Side-chain changes in a nanobody against a Streptomyces HicA toxin

A phenylalanine at the end of a helix, beside a run of largely hydrophobic strand residues, marked this site on the target, a type II toxin-antitoxin system HicA family toxin from Streptomyces. All structures and binding outcomes here were computed, and none came from an assay.

Target sequence: MATKKDLNQLKKKAEQQGFRFIESKSSHYKVFLVVTEATATQEEVLTFVCTMPSTPSEYRGLKNAKADLKRFGFVFETERKGKPKPQRSN

Starting nanobody: EVQLLESGGGEVQPGGSLRLSCAASGFTFSRYRMSWYRQAPGKQREWVSHIRASGGAYYAESVKGRFTISRDNAKNTLYLQMSSLRAEDTAVYYCARIEPGEPYASSVWGQGTLVTVKP

Predicted starting complex, target first:
């Protein structure tokens, strides 16, 4: 069962991966993906991904939001502590 | 006028390697997150990897540790180095740029390049 802590953790992980959450009416977020990153002279540019409940009372909507995030490249599990160095190109 | 042109596909034995390239034109390539997707016959297109403009790379679990995404902003080119290839990696691979917008996300796609891993 999803909790408010689980929702906040998902949101934080997604924000680290370039997603943005803008709260809208009816206790939902509009979720966007950053397609260009900000610079000193240019603002970031976004594209819409989905809506997501801002409370866990609508678990069906959270499952759909997770699927949409994954379709746009969200990785639920990132590099784990204590593992050997991952194989990346030098 | 945004254009993406994939190349480097071909036939390869299981355990083999290929390097895919995507030549980009018509936009400021260095500003954009770029992605690879793939589509096997009869299946939906699935996300494989992306690389942020800042260089952070992310991978689908099914390819993590085997594929490496990279970019060369001076050449407006995106790469996917594939190794330890398996039969389930057989697909048409697409380079993609996700379009800015609301309320609908869309993407610009290349024509795709076929990767076939022999059984």
């Amino acid at each position: 069962m999803a909790t408010k802590k689980d929702l906040n953790q998902l949101k934080k992980k997604a924000e680290q991966q370039g997603f943005r959450f803008i709260e809208s009416k009816s206790s939902h977020y509009k979720v966007f993906l950053v397609v260009t990153e900000a610079t000193a002279t240019q603002e970031e540019v976004l594209t819409f991904v989905c809506t997501m409940p801002s409370t866990p009372s609508e678990y069906r909507g959270l499952k759909n939001a997770k699927a949409d995030l994954k379709r746009f490249g969200f990785v639920f599990e990132t590099e784990r502590k204590g593992k050997p160095k991952p194989q990346r190109s030098n | 006028e945004v254009q993406l042109l994939e190349s480097g596909g071909g036939e390869v034995q299981p355990g083999g390697s290929l390097r895919l390239s995507c030549a980009a034109s018509g936009f400021t390539f260095s500003r954009y997150r770029m992605s690879w997707y793939r589509q096997a016959p009869g299946k939906q297109r699935e996300w494989v990897s992306h690389i942020r403009a800042s260089g952070g790379a992310y991978y689908a679990e099914s390819v993590k540790g085997r594929f490496t995404i990279s970019r060369d902003n001076a050449k407006n080119t995106l790469y996917l180095q594939m190794s330890s290839l398996r039969a389930e990696d057989t697909a048409v691979y697409y380079c993609a740029r996700i379009e800015p917008g609301e309320p609908y996300a869309s993407s610009v796609w290349g024509q795709g390049t076929l990767v076939t891993v022999k059984p």

At the start, the binder's CDR1 lay along target residues L33 to E37, CDR2 reached target Q17, E37, G73 and V75, and CDR3 ran beside target V45 to F48 and touched that phenylalanine, F72. Every change was made to the binder, each time on the best design so far.

Round 1. S107F replaced a CDR3 serine that had no lasting contact with the target. Predicted binding was greatly improved, and the change was kept. The new ring rested against target F72, probably burying hydrophobic surface that serine could not reach.

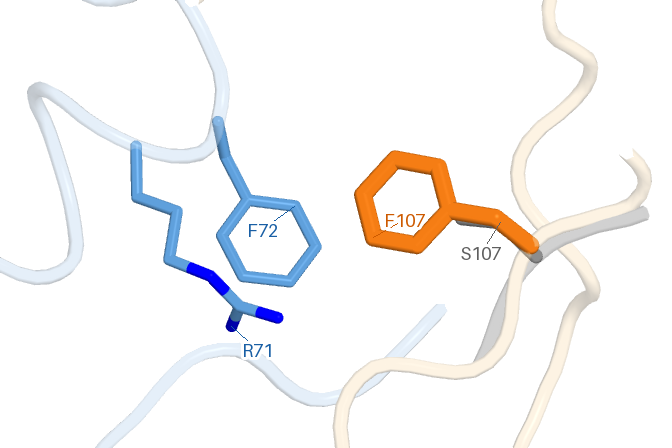
S107F near target R71 and F72, with the old side chain gray, the new one orange and target residues blue. Only one of the repeated predictions is pictured each time, with dashes for its possible hydrogen bonds; the description keeps to bonds found in a majority of the models.

Round 2. R31T shortened a CDR1 arginine that lay against target T36 and Q42 and hydrogen-bonded to both, as well as to the E37 backbone. The variant was a poorer predicted binder. Threonine only grazed target V35, T36 and E37, and was apparently too short to make those bonds.

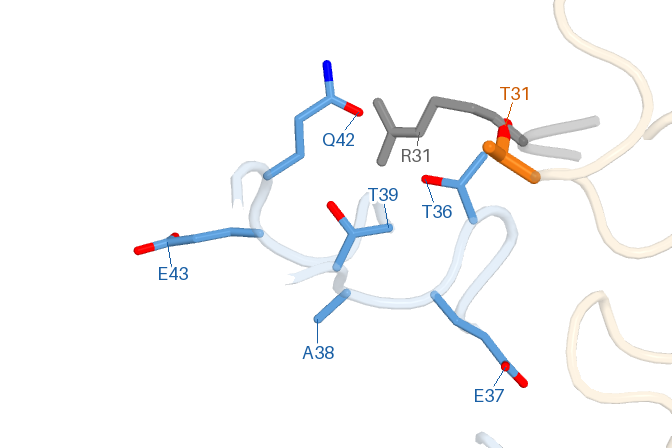
R31T with target T36, E37 and Q42.

Round 3. G101Y altered a CDR3 glycine whose backbone paired with those of target L46 and F48. Predicted binding was reduced. Tyrosine touched target V45, but the pairing was gone and binder P100 lost its own V45 contact, suggesting that the ring had displaced the loop.

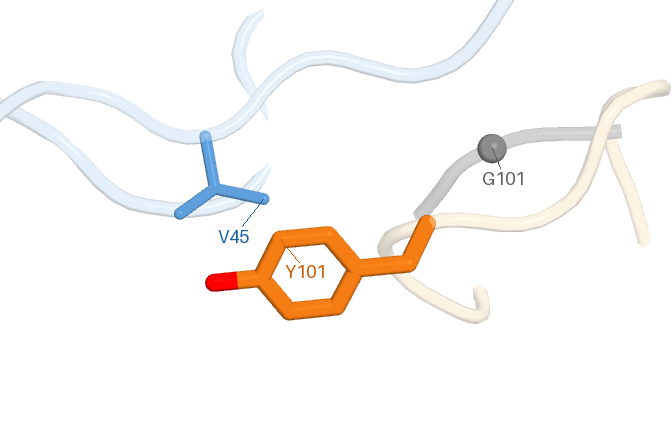
G101Y beside target V45, with the old binder laid onto the new pose.

Round 4. R31N/I98D changed the arginine bonded to target T36, E37 and Q42, along with a CDR3 isoleucine seated against target V35, T47 and F72. The pair was far inferior by the score. No reliable pose emerged. A carboxylate in that hydrophobic patch would probably be costly, but the two effects were not separated.

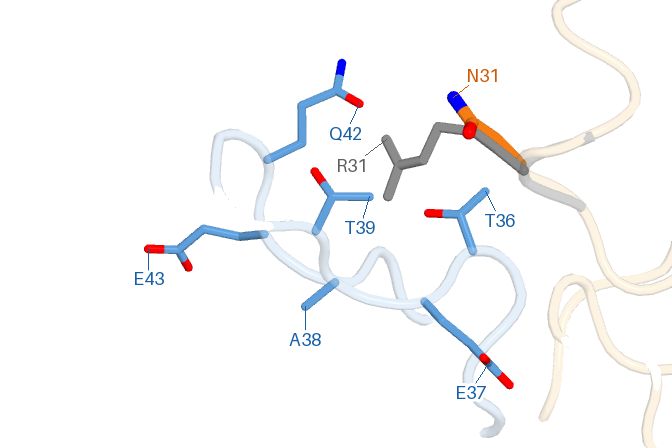
R31N near target T36, E37 and Q42, with the variant laid onto the earlier design's pose.

Round 5. R33T replaced a CDR1 arginine that leaned on target L33, hydrogen-bonded to the Q17 and V34 backbones, and paired its main chain with V35. By the model, this design was much less likely to bind. It could not be placed confidently, so a poor fit of the short, beta-branched side chain remained only a guess.

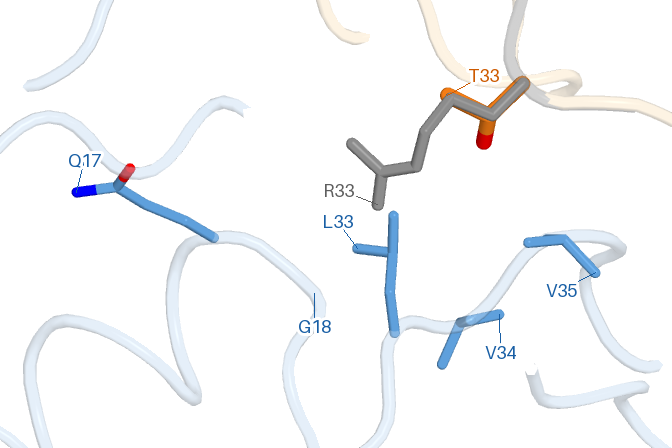
R33T with target Q17, L33, V34 and V35.

Round 6. Y32F/R52L changed a CDR1 tyrosine resting on target T36 and a CDR2 arginine that formed a salt bridge with target E37 and bonded to the Q16 backbone. The result was inferior by the score. Phenylalanine kept the T36 contact, leucine scarcely reached E37, and binder R31 lost its bond to T36. Lost polar contacts were a plausible cause, though neither change was tested alone.

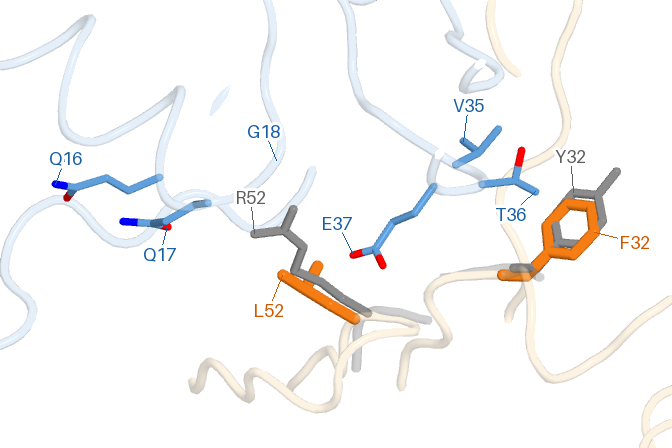
Y32F/R52L with target Q16, T36 and E37.

Round 7. R33V/A105E replaced the arginine contacting target Q17 and L33 to V35, plus a CDR3 alanine touching target F72. Predicted binding was sharply reduced. There was no trustworthy pose to inspect, and either the short valine or a charge beside F72 could have contributed.

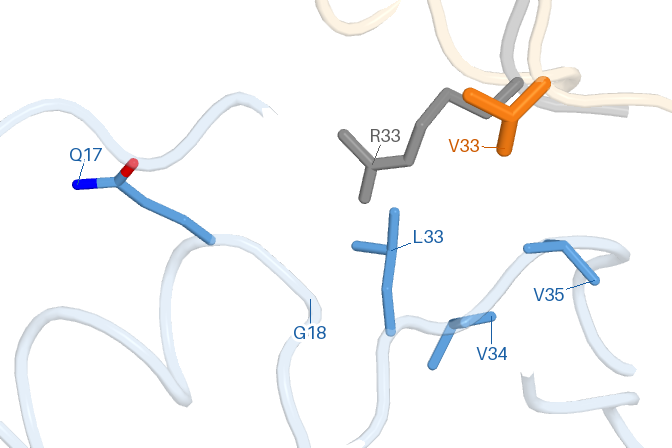
R33V with target Q17, L33, V34 and V35.

Round 8. H50F/P100W enlarged a CDR2 histidine lying on target G73 and a CDR3 proline lying on target V35 and V45. This made a much poorer predicted binder. Phenylalanine touched target Q17 and G73, while tryptophan traded the proline's partners for target L46, and binder I98 lost target T47. That suggested a shifted CDR3, without ruling out a cost from H50F.

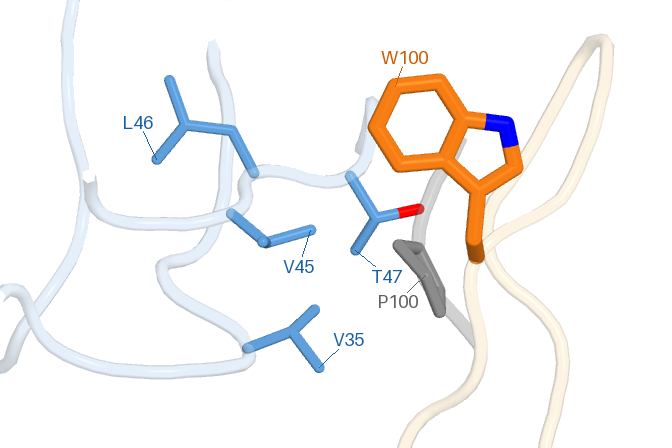
P100W with target V35, V45, L46 and T47.

Round 9. R33V/H50S shrank both the arginine beside target Q17 and L33 to V35 and the histidine on target G73. The combination was far inferior by the score. Valine touched target V35 and kept the main-chain bond, but missed target L33. Serine made no steady contact, and binder Y58 lost target V75, so the interface was probably underfilled.

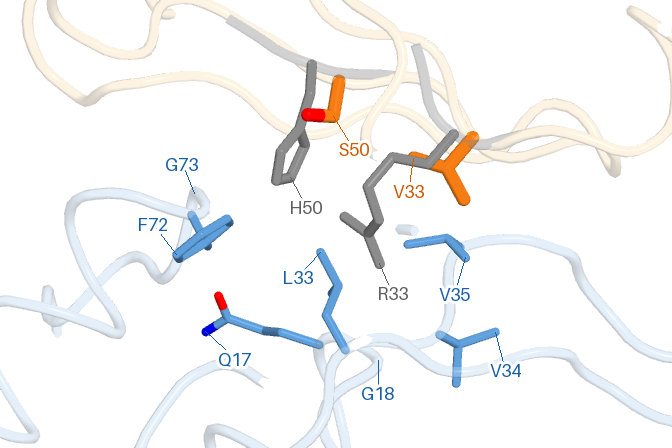
R33V/H50S with target L33, V35 and G73.

Round 10. R33P/Y59H changed the arginine paired with target V35 and a CDR2 tyrosine that only brushed target V75. The model made binding much less likely. No dependable pose resulted. Proline lacks a backbone NH and may have disrupted the V35 pairing, although its effect was not isolated.

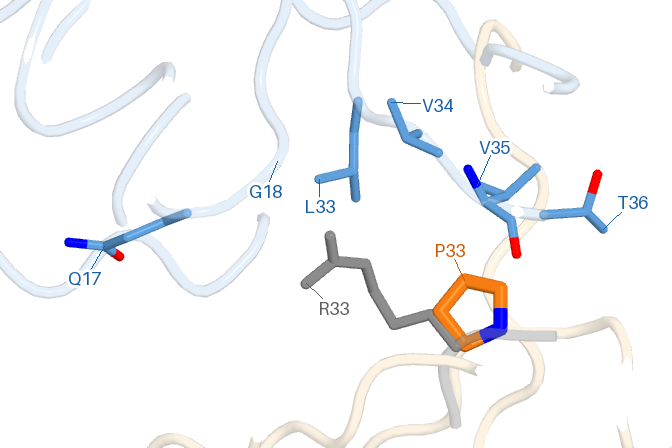
R33P near target L33, V34 and V35, with the variant laid onto the earlier design's pose.

Round 11. A105W put a large ring in place of the alanine touching target F72. Predicted binding was reduced. Tryptophan contacted both target R71 and F72, so the contacts offered no clear explanation.

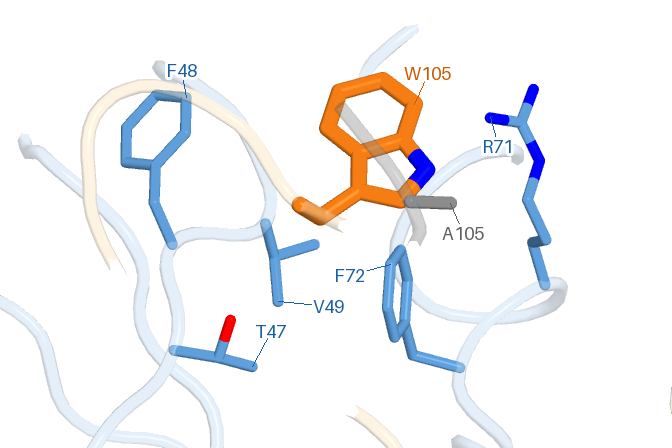
A105W with target F48, R71 and F72.

Round 12. Y58N/P103Y replaced a CDR2 tyrosine lying against target Q17 and V75 and a CDR3 proline that skimmed target F48. The variant was a better predicted binder, and both changes were carried forward. Asparagine kept the V75 contact, and the new tyrosine still only skimmed F48. Binder A105 gained a backbone bond with F48, while binder R33 lost its bond to Q17. A better seated CDR3 was possible, but neither change could take sole credit.

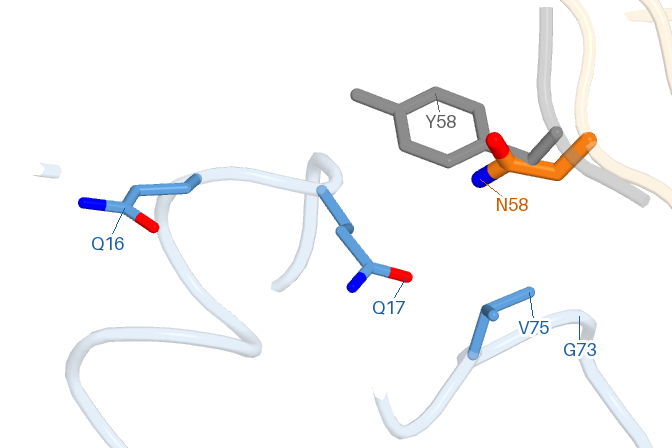
Y58N with target Q17, G73 and V75.

Round 13. E102G/Y104G removed two CDR3 side chains, the first lightly touching target F32 and F48, the second target T47 and F48. The design was inferior by the score. The glycines made similarly faint contacts, and binder R33 lost its bond to target V34. Added loop flexibility may have mattered more than direct contact.

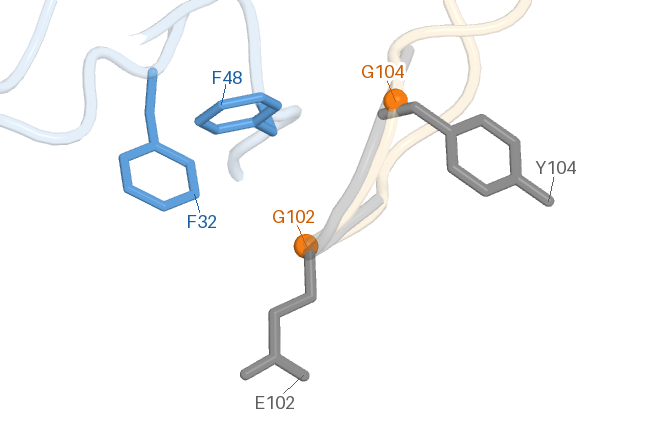
E102G/Y104G with target F32 and F48.

Round 14. Y103G removed the tyrosine at the fringe of target F48. By the model, the variant was less likely to bind. Glycine grazed target T47 and F48, and among several shifts nearby, binder G101 lost its bond to T47. A looser CDR3 was again a reasonable inference.

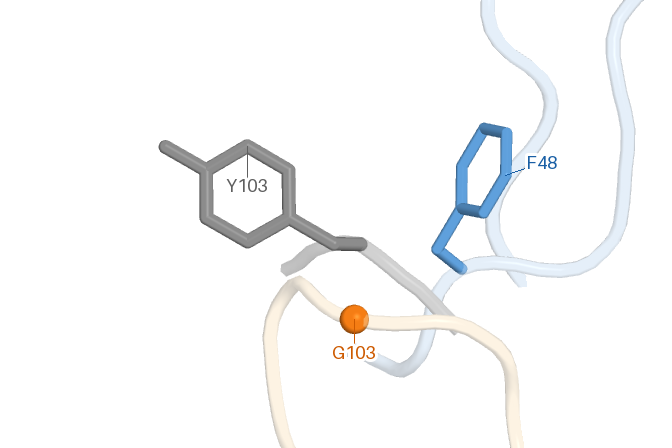
Y103G beside target F48.

Round 15. H50T/G101H changed the histidine on target G73 and the glycine whose backbone bonded to target L46, T47 and F48. Predicted binding was essentially unchanged, and the pair was not kept. Threonine hardly touched G73, but binder H101 retained the T47 and F48 bonds, unlike the earlier tyrosine. New bonds from binder N58 to target Q17 and G73 may have offset losses that included the salt bridge from binder R52 to target E37.

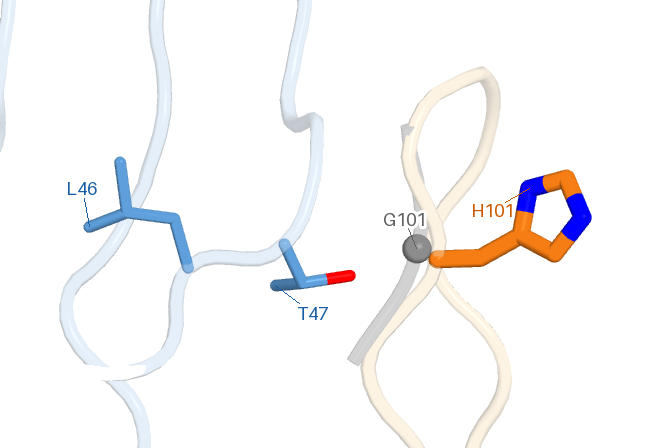
G101H with target L46 and T47.

Round 16. R33L replaced the arginine, which by then lay against target L33 and V35 and bonded to the V34 and V35 backbones. The variant was superior by the score and became the best design so far. Leucine kept both hydrophobic contacts and the V35 pairing. Binder N58 gained bonds to target Q17 and G73, while binder R52 lost its salt bridge. The position apparently needed aliphatic reach more than charge, which leucine supplied and threonine or valine could not.

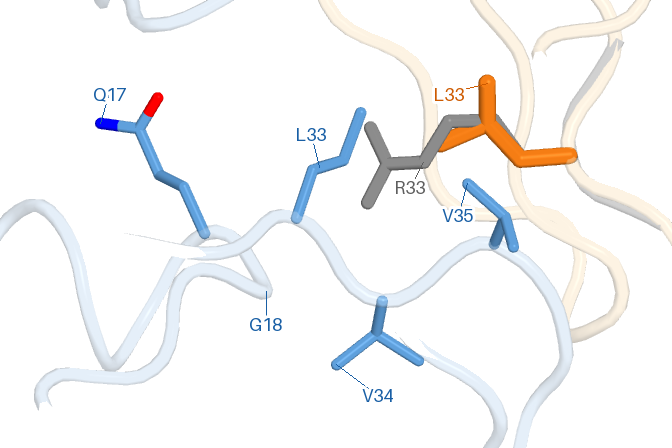
R33L with target Q17, L33, V34 and V35.

Round 17. Y32Q exchanged the tyrosine resting on target T36 for an amide. The design was about level by the score, so tyrosine stayed. Glutamine hydrogen-bonded to T36 and the target V35 backbone, while binder R31 gave up its T36 bond and gained backbone bonds to target E37 and E43. It looked like an even trade.

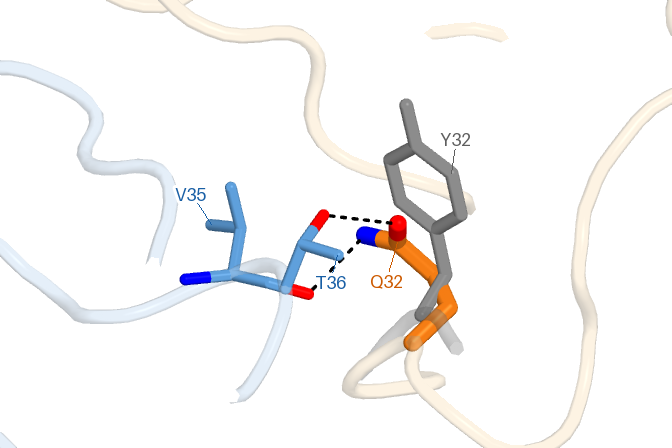
Y32Q with target V35 and T36.

Round 18. F107S returned the phenylalanine lying against target F72 to serine. Predicted binding was reduced. The contact vanished with no other gains or losses, supporting a direct contribution from the two rings meeting.

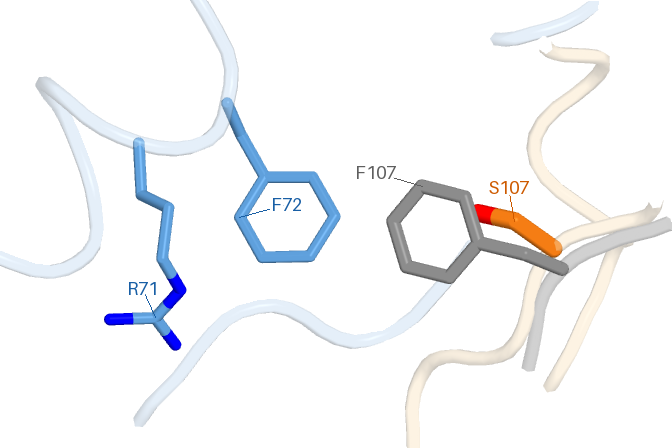
F107S with target R71 and F72.

Round 19. L33W enlarged the binder leucine that sat against target L33 and V35 and paired with the V35 backbone. It gave a far poorer predicted binder. Tryptophan kept those contacts and added target G18, V34 and E37, including a hydrogen bond to E37, while binder N58 lost its bond to target G73. The contacts did not explain so large a drop, though crowding was possible.

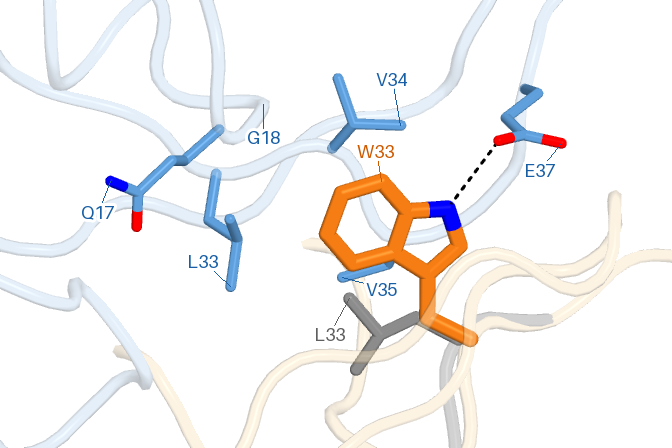
L33W with target G18, L33, V35 and E37.

The best design overall came from round 16. It carried R33L/Y58N/P103Y/S107F, had a confidently modelled interface, and was a far better predicted binder than the start.

Final sequence: EVQLLESGGGEVQPGGSLRLSCAASGFTFSRYLMSWYRQAPGKQREWVSHIRASGGANYAESVKGRFTISRDNAKNTLYLQMSSLRAEDTAVYYCARIEPGEYYASFVWGQGTLVTVKP

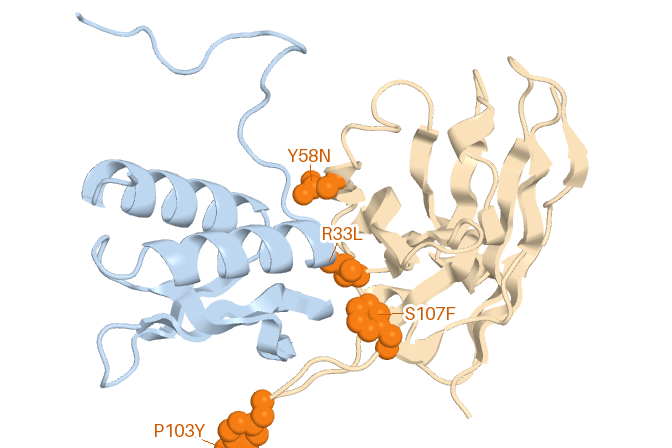
The whole final complex, with the target pale blue, the binder pale orange and side chains that differ from the start as orange spheres.

The predictions favored hydrophobic cover for target F72, supplied by an aromatic ring at binder position 107 alongside I98 and a small A105. At binder position 33, they favored a medium-sized aliphatic side chain that reached target L33 and V35 while preserving the main-chain bond. They also favored a CDR3 backbone bonded along target L46 to F48, for which glycine at binder position 101 served well, although histidine was tolerated together with H50T.

Around that core, the preferred design used polar side chains, with the long binder R31 reaching target T36 and Q42, binder S54 bonding to target E37, and binder N58 bonding to target Q17 and G73. Binder position 32 accepted either tyrosine or glutamine. The predictions argued against shortening binder R31, placing short beta-branched residues or tryptophan at 33, adding tyrosine at 101 or tryptophan at 105, and introducing glycines at 102 to 104. Acidic residues facing target F72 also looked unfavorable, though they were tried only alongside other changes.